# Designing a minibinder against a bacterial winged helix-turn-helix regulator

The target is a bacterial transcriptional regulator of the winged helix-turn-helix family, possibly a single domain of it. Its site is mostly helical, with some loops, and mixes hydrophobic, polar and charged side chains.

Target sequence: MRLEEAIKQESFRDEYQKVGVNIIYTASWLDLKFTKVFKSYGITGPQFNVLGILRGSHPKPATVNDIISRMLDKNSNASRIVEKLRVKKFLKRVVCPEDRRAVNVMITKEGLALLEVMDKEEKKFAVGLDILSEEEAKMLNHLLDKIRG

Starting binder, 68 residues: QPPYNENIIEDMLKYRRVRRELAEELEDAEDAGDEEGVERVKQQAREFLEEHPEIDDALRESFERMIA

Structure prediction before any mutation:
Amino acid sequence: MRLEEAIKQESFRDEYQKVGVNIIYTASWLDLKFTKVFKSYGITGPQFNVLGILRGSHPKPATVNDIISRMLDKNSNASRIVEKLRVKKFLKRVVCPEDRRAVNVMITKEGLALLEVMDKEEKKFAVGLDILSEEEAKMLNHLLDKIRG
Amino acid sequence: QPPYNENIIEDMLKYRRVRRELAEELEDAEDAGDEEGVERVKQQAREFLEEHPEIDDALRESFERMIA
């Protein structure tokens, strides 16, 4: 589907406006493909992102600020997400002897098990980006990185 | 068909913030067992879609799944 059809607008001020619109739209389109899958595991996309971050640091605990620094959306309400995951028992609060004021969290064995199941069912997460050649994907990654400087 | 919108990027970002806020309110209402809150959020989402026929099809689908 062409961008113009998806957003119902046939003209743009310039190609730079069009790129901006295309990035925003494509991010939403991609997120939509995964929302149903995440819900089937009882979590949201942001919750999955946090669990992945905590698995990456496991067994080292992380603070909420550590999580924010690694999140895809740095304006996310990380404290809300952490609390939702704690209630679901996918992470736990741990005490840091060196700084008892910091909220430290660690993924639980239940959270690790959930991610392991999701990894084994990776076909549910097929995104279809391999419609691009490897060379096209490398160029797109380069161009997206270039935009952010 | 919606007319040309010079400010389309600003509108797209604004509409996505509204969806995120409603999605969080819905999750909170569901977790609390607040059936009236769930229906209130779904109605707000329906009204927003009616007010904004220009919303792109990816965001529209996301709202529709919230309402379902």

All structures and binding outcomes here come from computation, not from measurement. Each design makes one swap in the template, the best binder so far, and is compared with it.

## The N-terminal loop and helix 1

Binder P2, in the N-terminal loop, rests against target K8. What does P2Q do?

Result: Predicted affinity is about the same. Glutamine also rests on K8, so proline's ring seems dispensable. The starting binder remains the template.

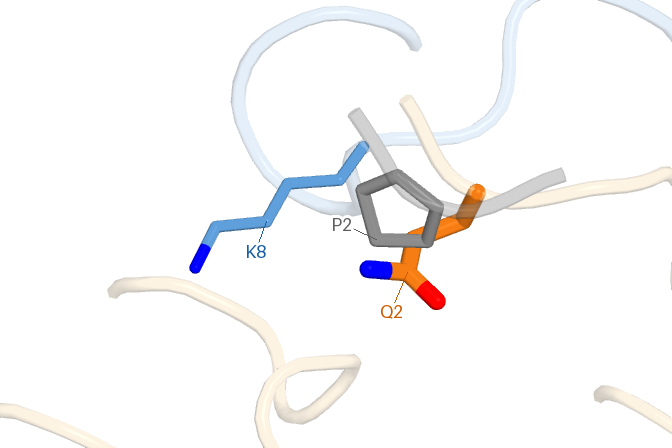
P2Q beside target K8, with the old side chain gray, the new one orange and target residues blue, as in all close-ups. Here and below, any dashes link polar atoms that lie close in one sampled model; the text counts only contacts that most of the models share.

On helix 1, binder D31 forms a salt bridge with target K84. How does D31V fare?

Result: The swap is predicted to weaken binding. Valine only grazes K84. Binder E27 shifts its salt bridge from target R80 to K84, which apparently does not make up for the missing charge.

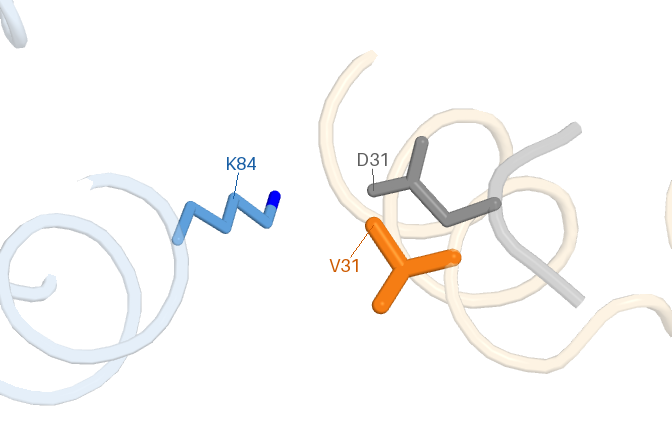
D31V beside target K84.

Binder E27, also on helix 1, hydrogen-bonds to target Q47, forms a salt bridge with R80 and lies against K84. What follows from E27W?

Result: Predicted affinity falls sharply. Tryptophan lies against R80 and K84 but makes neither polar interaction, and binder D28 loses its bridge to K84. Bulk seems a poor substitute for charge.

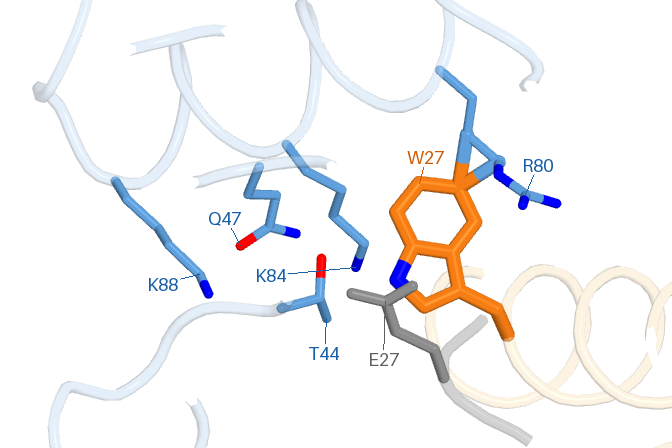
E27W among target T44, Q47, R80, K84 and K88.

What if the smaller leucine, in E27L, takes over glutamate's place by target Q47, R80 and K84?

Result: This design is also predicted to bind far worse. Leucine touches only K84, and binder E24 loses contact with target R80. Tryptophan's size was probably not the main problem.

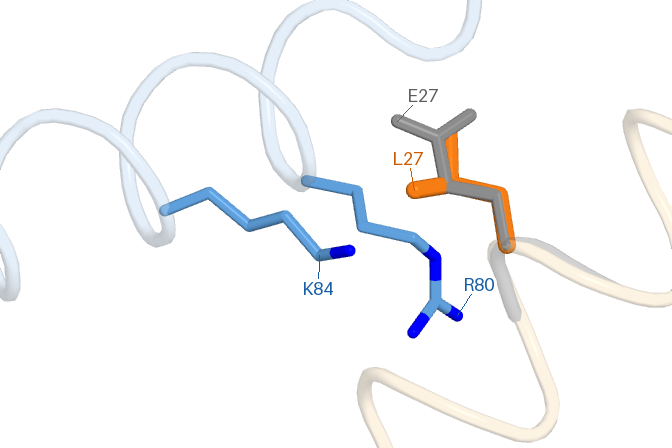
E27L with target R80 and K84, the old binder overlaid on the new pose.

Earlier in helix 1, binder M12 nestles against target V21, I24 and Y25. What is the effect of M12F?

Result: It is predicted to weaken binding greatly. Phenylalanine keeps those neighbours and reaches target I7, but binder D57 loses its backbone hydrogen bond to target A6. The rigid ring may push the surfaces apart where flexible methionine fits.

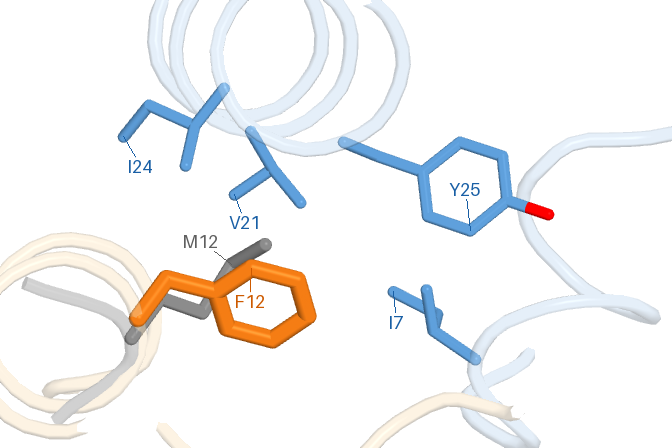
M12F among target I7, V21, I24 and Y25.

Binder D28, on helix 1, forms salt bridges with target R80 and K84. How does D28Q compare?

Result: Predicted affinity falls. Glutamine merely leans on R80, and binder E27 loses its hydrogen bond to target Q47. Although binder D31 gains a bridge to R80, this basic patch seems to favor the full set of acids.

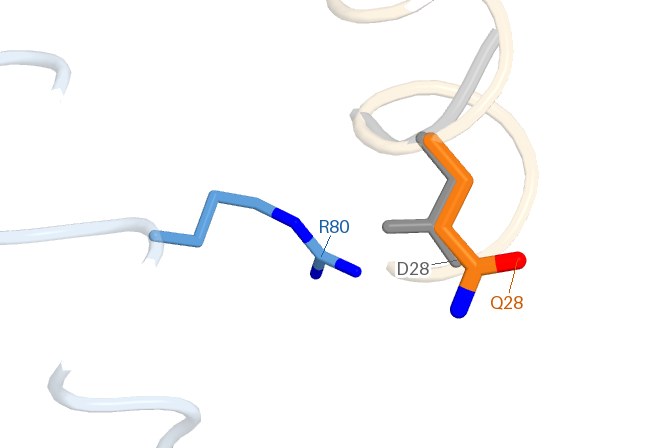
D28Q with target R80, the old binder overlaid on the new pose.

## Around the target's K8 and R80

Binder R60, on helix 3, sits close to another positive charge, target K8. What happens with R60F?

Result: The design is predicted to bind worse. The like-charge pairing is gone, but phenylalanine finds no lasting contact. The binder's N-terminal loop also loses its contact with K8 and its hydrogen bonds to target Q9 and R13, which may account for the drop.

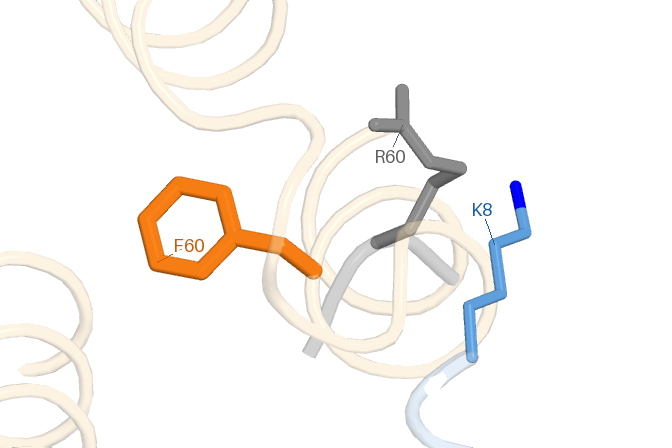
R60F near target K8.

On helix 1, binder E24 lies against target R80 and hydrogen-bonds to it through its own backbone. What does E24Q change?

Result: Predicted binding holds steady. Glutamine keeps both interactions, plausibly because neither needs a charged side chain.

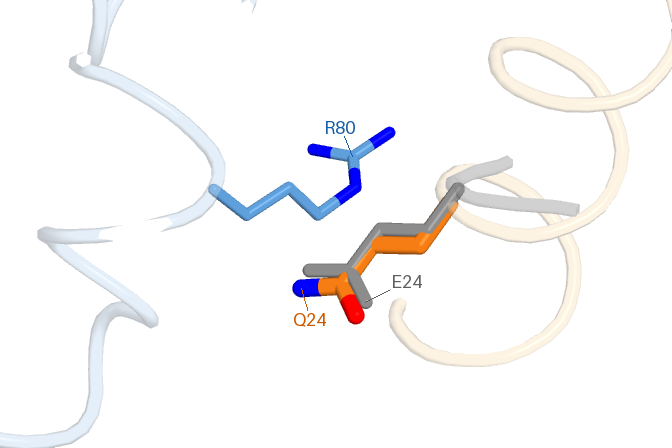
E24Q beside target R80.

Back at the binder arginine near target K8, how does R60Y fare?

Result: Predicted affinity hardly moves. Tyrosine has no lasting target contact either, but the N-terminal loop keeps its hold. Removing the like charge brings no predicted gain with either ring, and the contacts do not explain why only phenylalanine disturbs the loop.

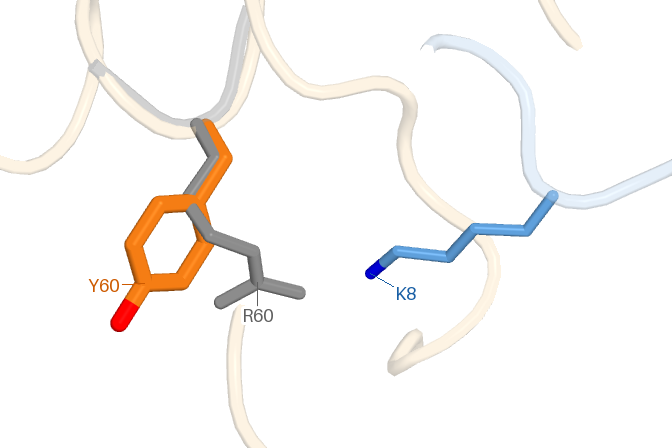
R60Y near target K8.

E27Q keeps the shape of the binder glutamate that meets target Q47, R80 and K84, but removes its charge. What is the outcome?

Result: Predicted affinity drops steeply. Glutamine lies against R80 and K84 with no salt bridge and no hydrogen bond to Q47. As with tryptophan and leucine, binder D28 loses its bridge to K84, suggesting that the carboxylate at 27 positions its neighbours too.

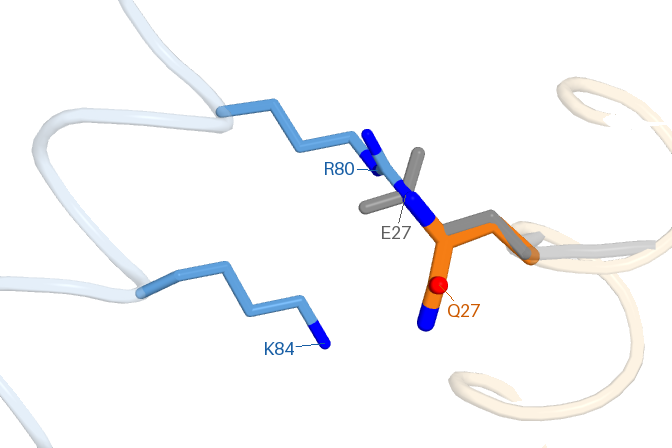
E27Q with target R80 and K84, the old binder overlaid on the new pose.

## The start of helix 3

Binder D57 touches target A6, and their backbones share a hydrogen bond. What does D57L do?

Result: The swap is predicted to strengthen binding, and this design becomes the template. Leucine keeps both interactions and adds contact with target M1. A nonpolar side chain probably suits these methionine and alanine neighbours better than an acid does.

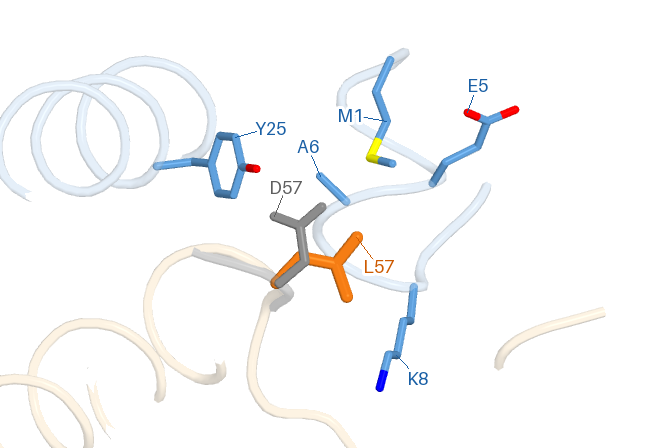
D57L with target M1, E5, A6, K8 and Y25.

Next door, binder A58 tucks against target Y25, S28 and W29. How does A58K compare?

Result: It is predicted to bind worse. Lysine keeps those contacts and reaches target L32, while binder R65 loses its hydrogen bond to the L32 backbone. A long, charged residue likely fits poorly in this largely nonpolar spot.

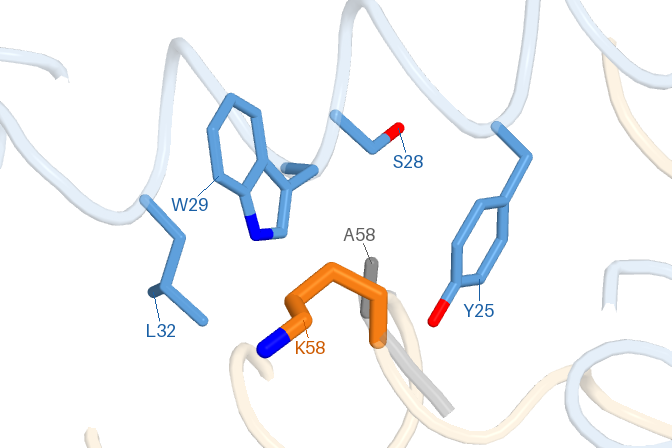
A58K among target Y25, S28, W29 and L32.

The template's L57 touches target M1 and A6. What about L57M?

Result: Predicted affinity stays level, and leucine is retained. Methionine makes the same contacts, including the backbone hydrogen bond, so nonpolar character seems to matter more than exact shape.

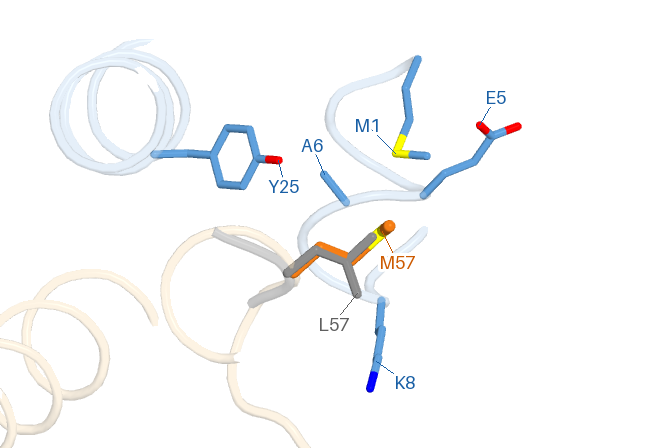
L57M with target M1, E5, A6, K8 and Y25.

## The binder's two ends

Binder P2 still rests on target K8. What comes of P2R?

Result: The design is predicted to bind about as well as the template. Arginine keeps the contact and, unlike proline, has a backbone NH to offer. It gains a backbone hydrogen bond with K8, and binder Q1 bonds to target E10. Binder P53 loses its bond to K8, however, so the changes may cancel.

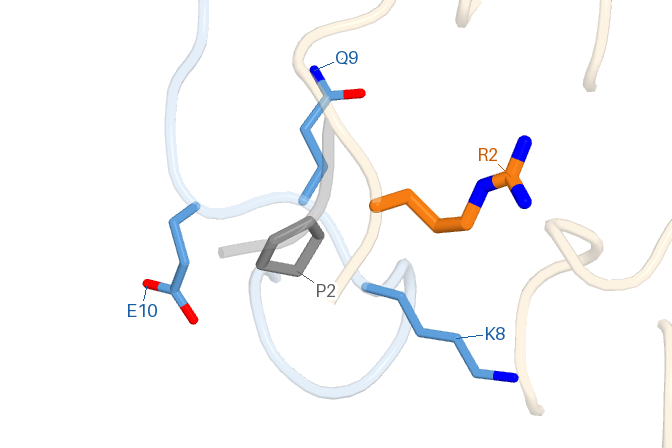
R2 replacing proline (P2R) beside target K8, Q9 and E10.

Near the end of helix 3, binder R65 touches target L32 and hydrogen-bonds to its backbone. What is the effect of R65Y?

Result: Predicted affinity rises, and this design, which also carries D57L, is the new template. Tyrosine gives up the hydrogen bond but spreads across target L32, T35, K36 and K39. Its uncharged ring probably suits the leucine and the lysines' hydrocarbon stems. Elsewhere, binder Y4 gains a hydrogen bond to target Q17 and binder R16 a salt bridge to target D31, while binder I8 loses touch with target I7.

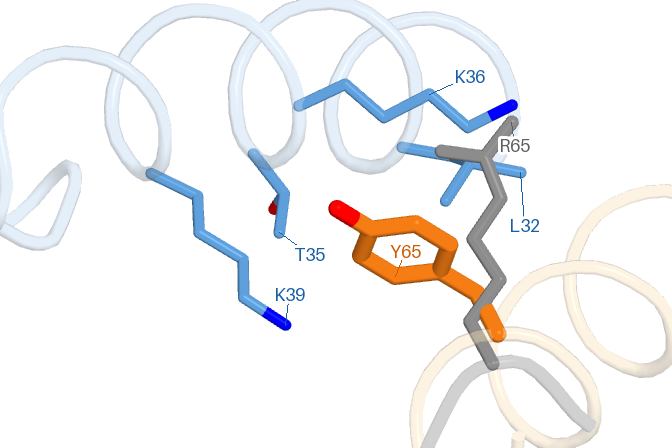
R65Y among target L32, T35, K36 and K39.

In the N-terminal loop, the backbone of binder N5 hydrogen-bonds to target Q9. How does N5D fare?

Result: Predicted binding is essentially unchanged, so asparagine stays. The backbone now bonds to target Q17 instead, while binder Y4 loses its bond to Q17 and binder P2 leaves target K8. The loop seems able to rearrange at little cost.

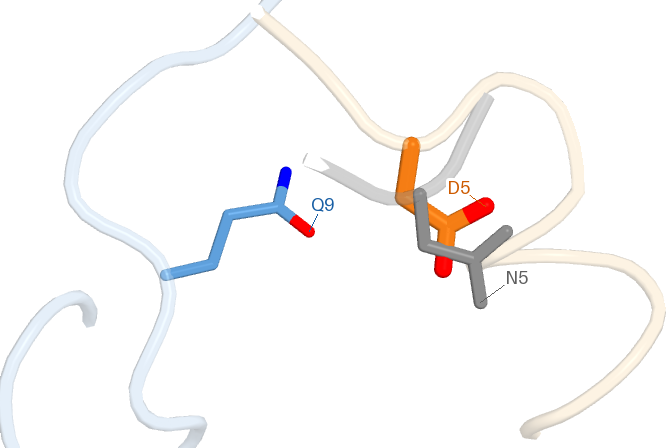
N5D near target Q9.

Early in helix 1, binder I8 lies against target V21. What does I8V do?

Result: Predicted affinity neither rises nor falls appreciably, and the template stands. Valine touches V21 and Q17, and the loop shifts much as it does with N5D. Either branched hydrophobic residue appears adequate.

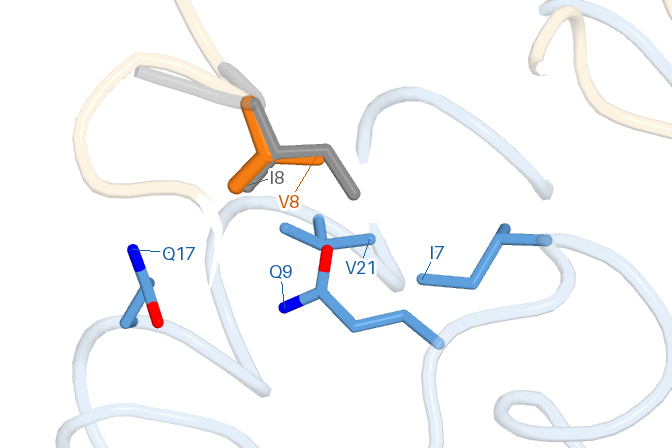
I8V with target I7, Q9, Q17 and V21.

## The whole interface

The best design overall is D57L+R65Y. It is predicted to bind far better than the starting binder, and its interface is modelled with confidence.

Final sequence: QPPYNENIIEDMLKYRRVRRELAEELEDAEDAGDEEGVERVKQQAREFLEEHPEIDLALRESFEYMIA

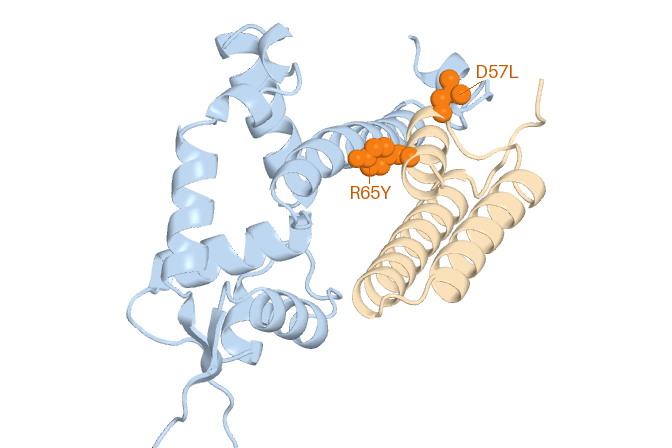
The final complex, with the target pale blue, the binder pale orange and the side chains that differ from the start as orange spheres.

## What this target wants

The predictions favor acids facing the target's R80 and K84. Binder E27 is the most sensitive, since even glutamine is predicted to weaken binding greatly, and D28 and D31 also seem to need their charge. Binder position 24, which bonds through its backbone, accepts glutamine.

Against target V21, I24 and Y25, the predictions favor flexible methionine at binder position 12, with isoleucine or valine at 8. Binder I9 and L13 share this hydrophobic surface but are untested.

On helix 3, they favor leucine or methionine at 57 beside target M1 and A6, a small alanine at 58 against Y25, S28 and W29, and tyrosine at 65 across L32, T35, K36 and K39. Binder positions 2 and 5 tolerate the swaps tried, and replacing R60 with an aromatic residue offers no predicted gain.

The changes to avoid are neutralizing the acids at 27, 28 and 31, and placing phenylalanine at 12 or 60 or lysine at 58. Touching more target residues is not enough: M12F and A58K both do so, and both are predicted to bind worse.